# Fitting an antibody to serine acetyltransferase

How does an antibody hold a surface where greasy and charged side chains sit side by side? This site on a Bacteroidales serine acetyltransferase mixes helix and loops, with nonpolar groups to cover and polar groups that need partners once water is displaced.

Target: MAVKELFTFILSDYQRYKGVMGGVKNIVTYLLFGFDHRFNYCFWLRLASQKNLLFPLAIWMHRRLSKKYGIQIPRRCKIGYGFYIGHGIGIVINGGTVIGNNVNISQFLTIGSNKGTPAVIGDNVYIGPNVCIVEDVHIGNNATIGAGSVCTRRSYRCRRSGESDFVQGTGKIYKRPLRC

Starting antibody Fv: VH: EVQLVESGAEVKKPGASVKVSCKASGYDFLLFRIHWVRQAPGQRLEWMGWIDLLNRRTKYSQKFQDRVTITRDTSASTAYMELSSLRSEDTAIYYCARANKIVEPGPPPKRTEYLDYWGQGTLVTVSS VL: QSALTQPASVSGSPGQSITISCTGTSSDFGDYGSVSWFQQHPGKAPKLMLYDVSKRPSGVSSRFSGSKSGNTASLTISGLQAEDEADYYCSSFTDDDIWVFGGGTKLTVL

Here is the predicted structure of the unmutated complex.
């Protein structure tokens, strides 16, 4: 991934937090004066995902902020553009998880895996608080996963707020809960 | 200042392929999706597919999925649409269009996508 | 491929208001998709006039307004002018990330 593409991912995340198109000056201003720890975590997570001029600092910052905020998203996790964290606390994600574009996650999310394929999250998915997603789960595009859901089916697509819907997917259904 | 400039008109024989280019300027090329839409003479607009330029993911209309390929060249800020196995009914003007997207926060988030800028169109004529 | 239904033509006199309808199924509009309207003069590319049912892009006259009720979207042009004579297309970006277009409506200014 070129450095230009990495910066475009950061711009896309910025747009999710600010609602407007930004540039380098806007991002720096937001990091220094915005006091938005969710964006700050995503910024360093993106920079820690591949080599760049700030890579050693980004590795250190990502580790520091992970401890400080209680957010465990591995730097090698594949995350599409426009990533949004609603409340940044109590989040634990397996590094093999694939996350699509424009995904919202919330506090106390656990995405784990025992002896299966890590979960695949589609595009434009909203994941509510206190959700647990196990291995071999495919969440379809445009799904809304209601608060407190345990996702053990192969794929999910929600059409109503506060309700969990599941759409046929390609993983196996697994009923044993993850250890959170 | 946002501009999408397409390649020139083409005349092809049945069975050939055509590759139309769409050069973007005036904005951050990778941040927006590009769609391809065609219009046969006297007919409605027909969606062919899109590409997410940042990660190169594509989606194609079911009608065209076996014959269309959408690609991009980041260094040239250019998207391409290739249509193979041309038939006379593929005679049309082929447009590229930039998709803007707004995702309003909230449970559930409201997603809005719209085609705000279009290329000038490329006439492809398929005749024997 | 599904299609949205529009009248083939509408006409009006300068200064009048006209309305173009656009009807589809609930799946054509979806929960997360948006309705757009395009103006196309002969030999020209489509121009976005409205998005998300009623929002105007920069540079589009406030004479253009839109609404939606159930599975019917409407474009209203007030203060009709000669340059408004064109083809008008409605469209919807569905929940499955595909575009559905209407058949187009030819507006004639008398």
């Amino acid at each position: 991934m070129a450095v230009k593409e990495l910066f475009t991912f950061i711009l896309s995340d910025y747009q999710r937090y600010k609602g407007v198109m930004g540039g380098v000056k806007n991002i720096v201003t937001y990091l220094l004066f915005g006091f938005d720890h969710r964006f700050n975590y995503c910024f360093w997570l993106r920079l820690a995902s591949q080599k760049n001029l700030l890579f050693p600092l980004a590795i250190w910052m990502h580790r520091r902020l992970s401890k400080k905020y209680g957010i465990q998203i591995p730097r090698r996790c594949k995350i599409g553009y426009g990533f949004y964290i609603g409340h940044g606390i109590g989040i634990v994600i397996n590094g093999g998880t694939v996350i699509g574009n424009n995904v919202n996650i919330s506090q106390f999310l656990t995405i784990g895996s025992n002896k299966g394929t890590p979960a695949v999250i589609g595009d434009n998915v909203y994941i509510g608080p206190n959700v647990c997603i196990v291995e071999d789960v495919h969440i379809g595009n445009n799904a809304t996963i209601g608060a407190g859901s345990v996702c053990t089916r192969r794929s999910y697509r929600c059409r109503r707020s506060g309700e969990s819907d599941f759409v046929q997917g390609t993983g196996k259904i697994y009923k044993r809960p993850l250890r959170c | 200042e946002v501009q999408l400039v397409e390649s020139g008109a083409e005349v092809k024989k049945p069975g050939a392929s055509v590759k139309v280019s769409c050069k973007a300027s005036g904005y951050d090329f990778l941040l927006f999706r590009i769609h391809w839409v065609r219009q046969a003479p006297g007919q409605r607009l027909e969606w062919m597919g899109w590409i997410d330029l940042l990660n190169r993911r594509t989606k194609y209309s079911q009608k065209f999925q076996d014959r269309v390929t959408i690609t991009r060249d980041t260094s040239a800020s250019t998207a391409y649409m290739e249509l193979s196995s041309l038939r006379s009914e593929d005679t049309a003007i082929y447009y590229c269009a930039r998709a803007n997207k707004i995702v309003e926060p909230g449970p559930p988030p409201k997603r809005t996508e719209y085609l705000d800028y279009w290329g000038q169109g490329t006439l492809v004529t398929v005749s024997s | 491929q599904s299609a949205l239904t529009q009248p083939a033509s509408v006409s009006g006199s300068p200064g009048q208001s006209i309305t173009i309808s656009c009807t589809g199924t609930s799946s054509d509009f979806g929960d997360y998709g948006s309705v757009s309207w395009f103006q196309q003069h002969p030999g020209k590319a489509p121009k976005l006039m409205l998005y998300d049912v009623s929002k105007r892009p920069s540079g589009v006259s406030s004479r253009f307004s839109g609404s939606k009720s159930g599975n019917t979207a409407s474009l209203t042009i007030s203060g009709l002018q000669a340059e408004d004579e064109a083809d008008y297309y409605c469209s919807s970006f569905t929940d499955d990330d595909i575009w559905v277009f209407g058949g187009g409506t030819k507006l004639t200014v008398l």

Numbering runs sequentially along each chain. All structures and changes in binding here are computed, not measured. Each variant is compared with the template, the best design so far.

## Heavy R57K

Heavy Arg57, in CDR-H2, forms a salt bridge with target Asp123. Can lysine do the job?

Prediction: Binding improves, and this becomes the template. Lysine keeps the bridge, so a positive charge seems sufficient, though the contacts don't explain the gain.

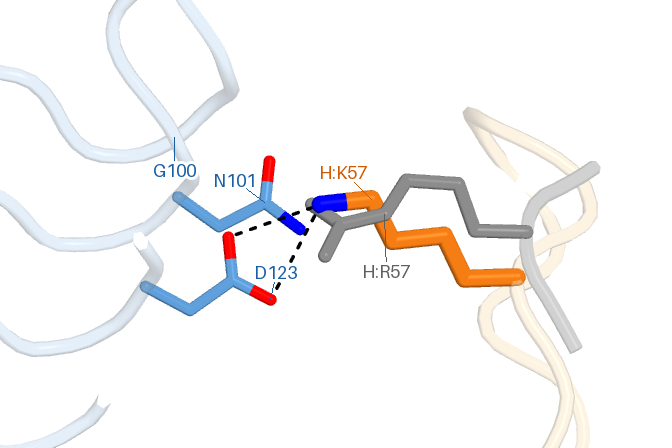
Heavy R57K near target Gly100, Asn101 and Asp123, with the old side chain gray, the new orange and target residues blue. These views use one predicted model apiece and draw its polar contacts as dashes; the text counts only contacts that most of the models share.

## Heavy N55D + light D31R

Heavy Asn55 hydrogen-bonds to target Asn101, while light Asp31 grazes target Arg159. What happens when both change charge?

Prediction: The pair improves binding and is carried forward. Asp55 keeps the hydrogen bond, and light Arg31 has no lasting contact. Heavy Lys101 gains a hydrogen bond to target Gln15, and heavy Pro107 meets target Tyr84 and Asn104. Neither mutation can be credited alone.

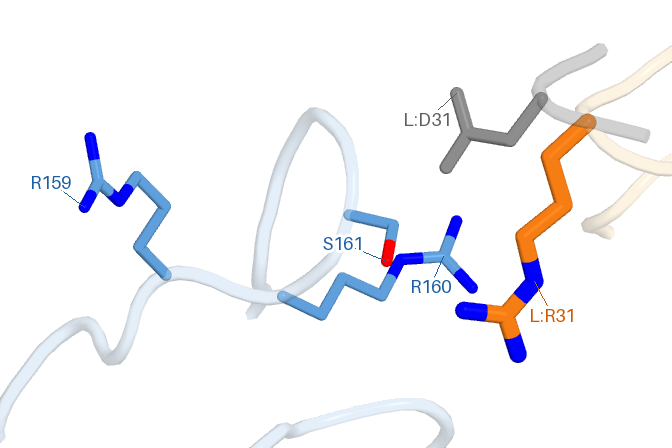
Light D31R with target Arg159, Arg160 and Ser161.

## Heavy L30Y + light D95G

Heavy Leu30, in CDR-H1, rests against target Lys4, Glu5 and Thr8; light Asp95 brushes target Asn142. How do tyrosine and glycine fare?

Prediction: Binding is greatly impaired, with no reliable placement of the antibody. The ring may crowd the helix, or glycine may loosen CDR-L3.

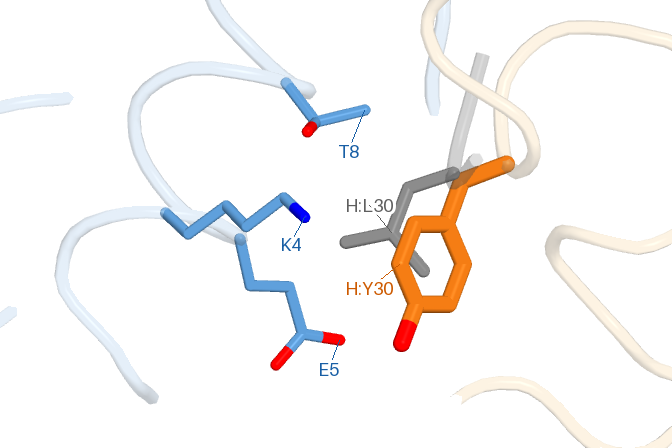
Heavy L30Y beside target Lys4, Glu5 and Thr8.

## Heavy N100L

Heavy Asn100, in CDR-H3, has no stable contact with the target. Does leucine add anything?

Prediction: It impairs binding. Leucine only skims target Gln15, and neighboring heavy Lys101 loses its hydrogen bond to that residue, a loss that new contacts elsewhere apparently fail to offset.

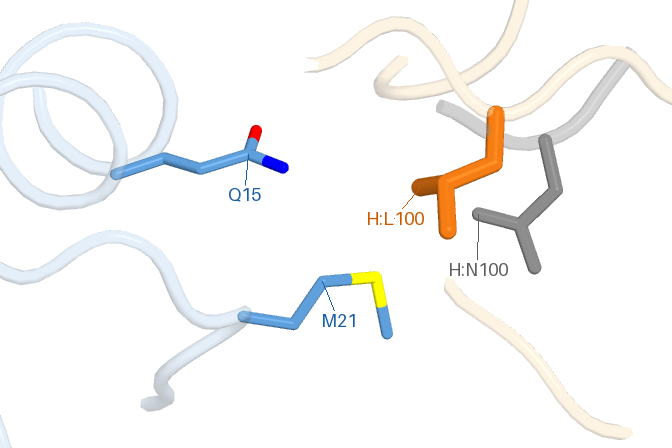
Heavy N100L with target Gln15 and Met21.

## Heavy L54I + D55N

Heavy Leu54 nestles among target Glu5, Thr8, Phe9 and Tyr81, and heavy Asp55 bonds to target Asn101. What if leucine becomes its isomer and asparagine returns?

Prediction: Binding is severely impaired, and the docking becomes uncertain. Asn55 was accommodated earlier, so suspicion falls on isoleucine, whose branch near the backbone may fit poorly.

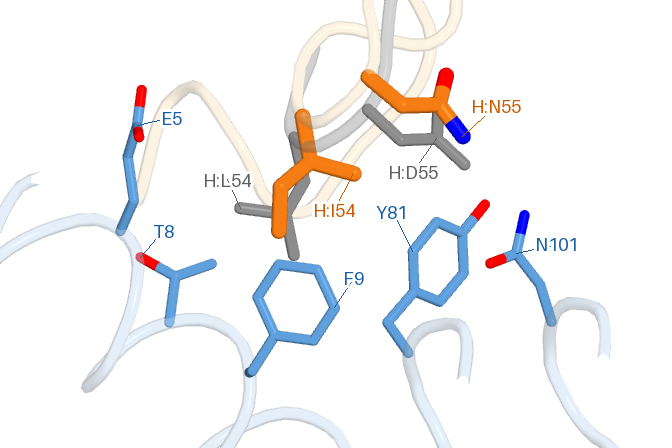
Heavy L54I + D55N among target Glu5, Thr8, Phe9, Tyr81 and Asn101.

## Heavy L30D + light D95I

Heavy Leu30 lies along target Lys4, Glu5 and Thr8, and light Asp95 borders target Asn142. Can a charge and a hydrocarbon trade places?

Prediction: The swap greatly impairs binding, leaving no dependable model of the complex. Aspartate offers less nonpolar surface and could repel Glu5, although the light mutation may contribute.

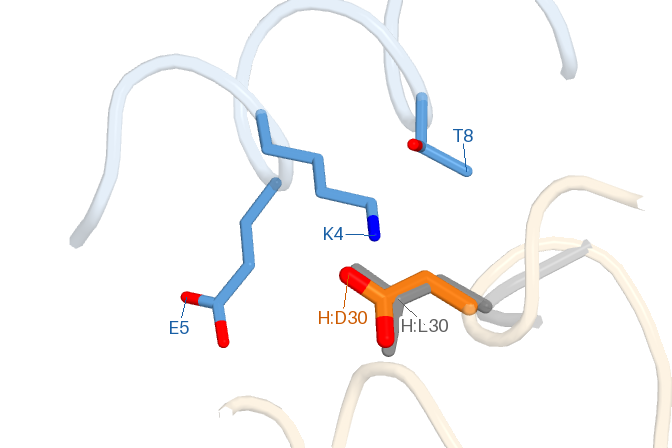
Heavy L30D laid onto the earlier design's pose, with target Lys4, Glu5 and Thr8.

## Heavy R111D + light R31N

Heavy Arg111 leans on target Asn124 and hydrogen-bonds to target Asn142; light Arg31 has no regular partner. What does replacing both arginines do?

Prediction: Binding is strongly impaired, and no convincing arrangement emerges. Aspartate's short reach or reversed charge could be responsible, but the two mutations cannot be separated.

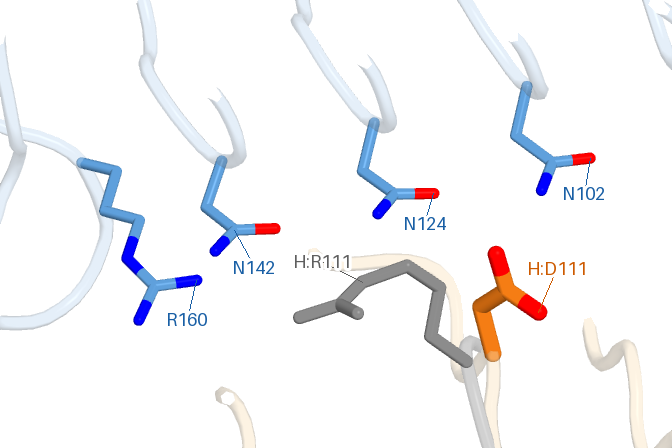
Heavy R111D laid onto the earlier design's pose, with target Asn102, Asn124, Asn142 and Arg160.

## Heavy P109F

Heavy Pro109, in CDR-H3, contacts target Arg16. Is a larger ring useful?

Prediction: Binding is about unchanged, and the template stays. Phenylalanine also reaches target Asn102, Asn104 and Asn124, but heavy Leu30 and Pro107 each lose contact area, perhaps cancelling the benefit.

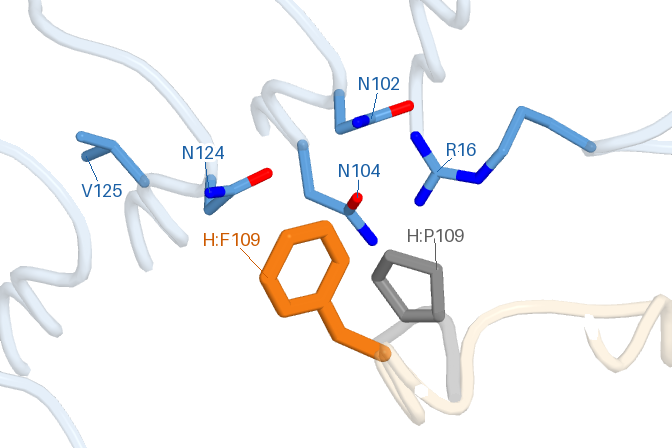
Heavy P109F with target Arg16, Asn102, Asn104, Asn124 and Val125.

## Heavy K101Y

Heavy Lys101 hydrogen-bonds to target Gln15. How does tyrosine compare?

Prediction: Tyrosine improves binding and joins the template. It keeps the hydrogen bond while lying against Gln15 and target Met21, so combining a polar group with a broad ring probably helps. Heavy Pro109 gains target Asn124 and Tyr126, while heavy Arg111 releases Asn124 and Asn142.

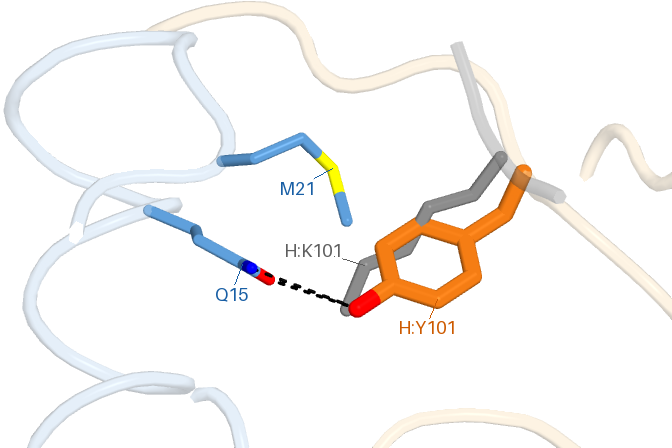
Heavy K101Y beside target Gln15 and Met21.

## Heavy L54Y + V103A

Heavy Leu54 sits among target Glu5, Thr8, Phe9 and Tyr81; heavy Val103 covers target Gln15, Gly19 and Val20. Can one grow while the other shrinks?

Prediction: Binding is heavily impaired, with no trustworthy docking. Tyrosine may overfill the space that leucine occupies, and alanine may leave a gap.

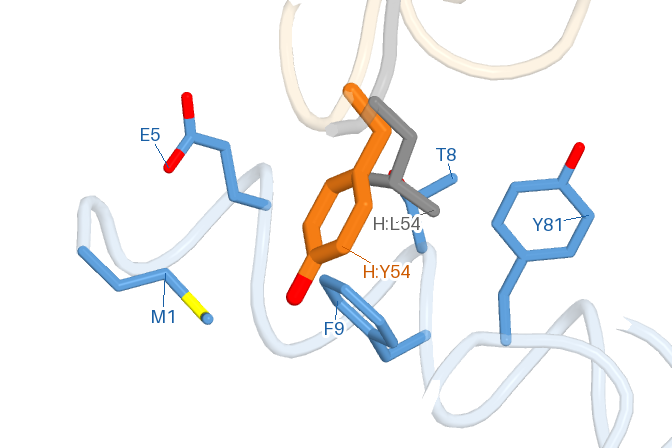
Heavy L54Y laid onto the earlier design's pose, with target Met1, Glu5, Thr8, Phe9 and Tyr81.

## Heavy E104P

Heavy Glu104 lightly contacts target Gln15, Arg16 and Gly19. Does a rigid proline matter here?

Prediction: Binding stays much the same, and the mutation is not kept. Proline makes no persistent contact, and heavy Val103 shifts to target Arg16 and Asn102. Glutamate seems to contribute little.

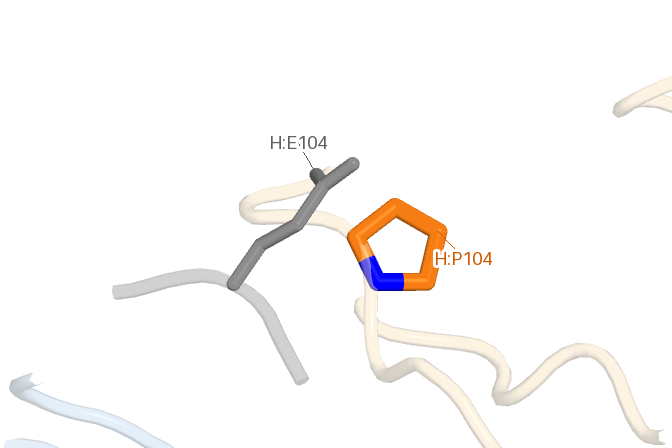
Heavy E104P, with the old binder laid onto the new pose and no target residue close enough to draw.

## Heavy L30I

Heavy Leu30 spans target Lys4, Glu5 and Thr8. Is isoleucine interchangeable with it?

Prediction: This single mutation greatly impairs binding. Isoleucine retains only Thr8, and heavy framework Arg72 loses its salt bridge to Glu5. Together with the tyrosine and aspartate variants, this suggests that leucine's shape matters, beyond its greasiness.

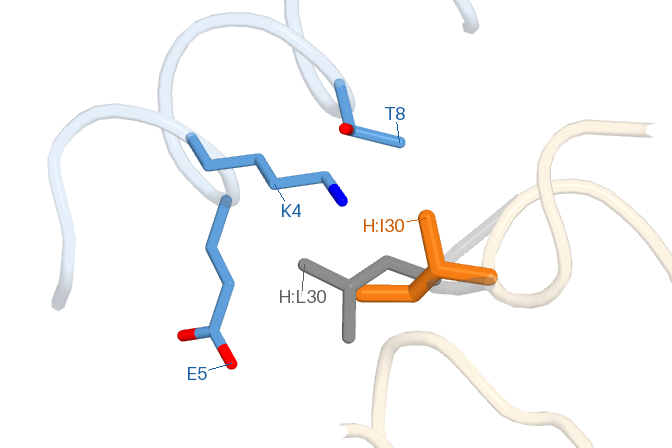
Heavy L30I against target Lys4, Glu5 and Thr8.

## Heavy L31I + P109F

Heavy Leu31 touches target Thr8 and Leu11, and heavy Pro109 now meets target Asn104, Asn124 and Tyr126. What do isoleucine and phenylalanine do together?

Prediction: They sharply impair binding. Ile31 trades Thr8 for target Met21, Phe109 adds target Arg16, and heavy Tyr101 loses both Met21 and its hydrogen bond to target Gln15. P109F alone was neutral, which implicates L31I, though that was on an earlier template.

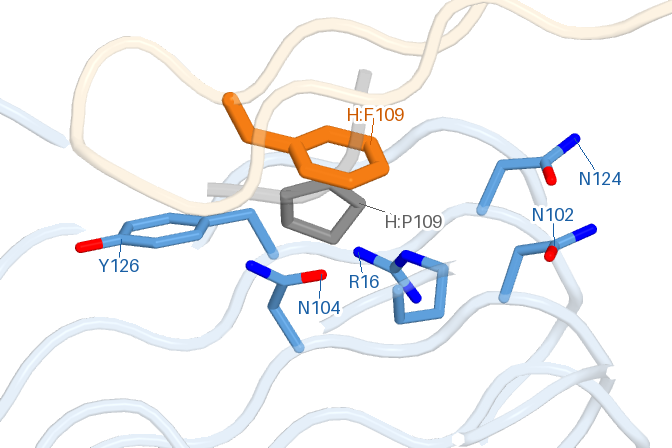
Heavy P109F near target Arg16, Asn102, Asn104, Asn124 and Tyr126, with the old binder laid onto the new pose.

## Heavy T112I + light W99F

Neither heavy Thr112 nor light Trp99, both in third CDRs, has sustained contact with the target. Can changing them have an effect?

Prediction: Binding improves, and both enter the template. The new residues also lack steady contacts, so the cause is unclear; they might alter how the loops are supported.

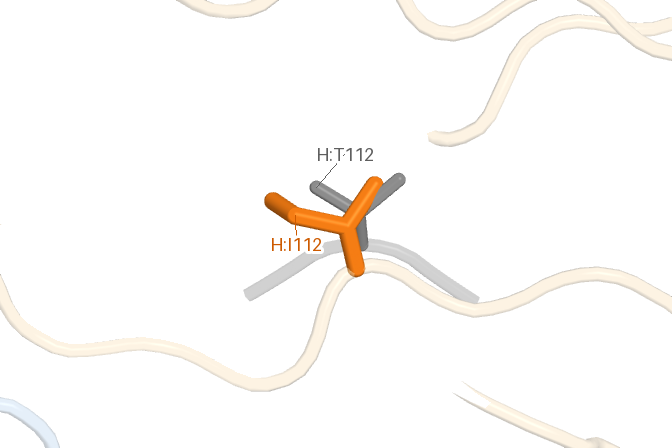
Heavy T112I, with no target residue near enough to draw.

## Heavy Y101M + light D95E

Heavy Tyr101 bonds to target Gln15 and covers target Met21, while light Asp95 just reaches target Asn142. How do methionine and glutamate perform?

Prediction: Binding is greatly impaired, and the antibody shifts. Light Glu95 makes a backbone hydrogen bond to Asn142, but heavy Met101 only grazes Gln15. Losing tyrosine's ring and hydroxyl is a plausible cause, though untested alone.

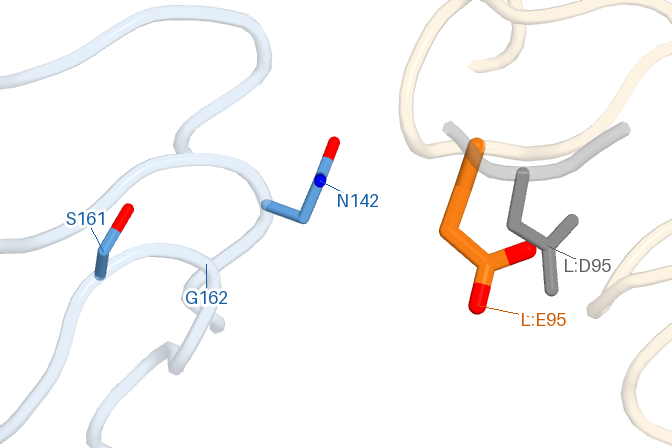
Light D95E with target Asn142, Ser161 and Gly162.

## What this target wants

The best design carries heavy N55D + R57K + K101Y + T112I and light D31R + W99F. It is predicted to bind far better than the start, with a confidently modelled interface.

Final design: VH: EVQLVESGAEVKKPGASVKVSCKASGYDFLLFRIHWVRQAPGQRLEWMGWIDLLDRKTKYSQKFQDRVTITRDTSASTAYMELSSLRSEDTAIYYCARANYIVEPGPPPKRIEYLDYWGQGTLVTVSS VL: QSALTQPASVSGSPGQSITISCTGTSSDFGRYGSVSWFQQHPGKAPKLMLYDVSKRPSGVSSRFSGSKSGNTASLTISGLQAEDEADYYCSSFTDDDIFVFGGGTKLTVL

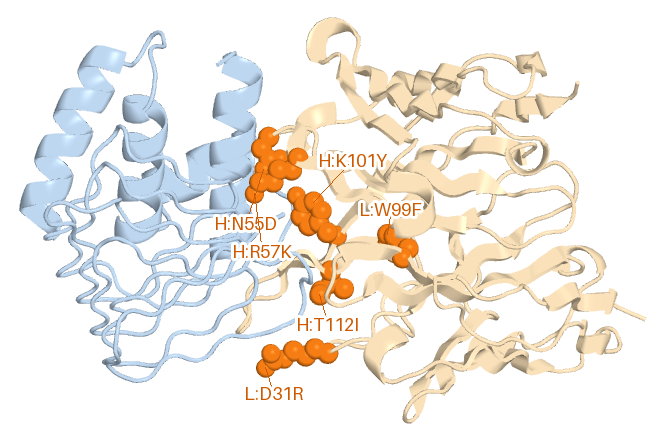
The final complex, with the target pale blue, the binder pale orange and changed side chains as orange spheres.

The heavy chain carries the interface. Against the target helix around Glu5 and Thr8, the predictions favor leucine at heavy 30 and, less directly, at 31 and 54. They favor polar partners alongside: heavy Asp52 for target Tyr81, heavy Asp55 for target Asn101, heavy Lys57 for target Asp123 and heavy Arg72 for target Glu5.

In CDR-H3, they favor Tyr101, which can hydrogen-bond to target Gln15 while covering Met21. Heavy Val103 lies against target Gln15 and Arg16, heavy prolines 107 to 109 cover the target loops around Tyr126 and Asn142, and heavy Arg111 meets target Tyr81.

The predictions argue against replacing the interface leucines, even with isoleucine, and against leucine at heavy 100. Acid at heavy 111 and changes at light 95 are suspect, but appear only in pairs. Extra contacts alone do not ensure better predicted binding.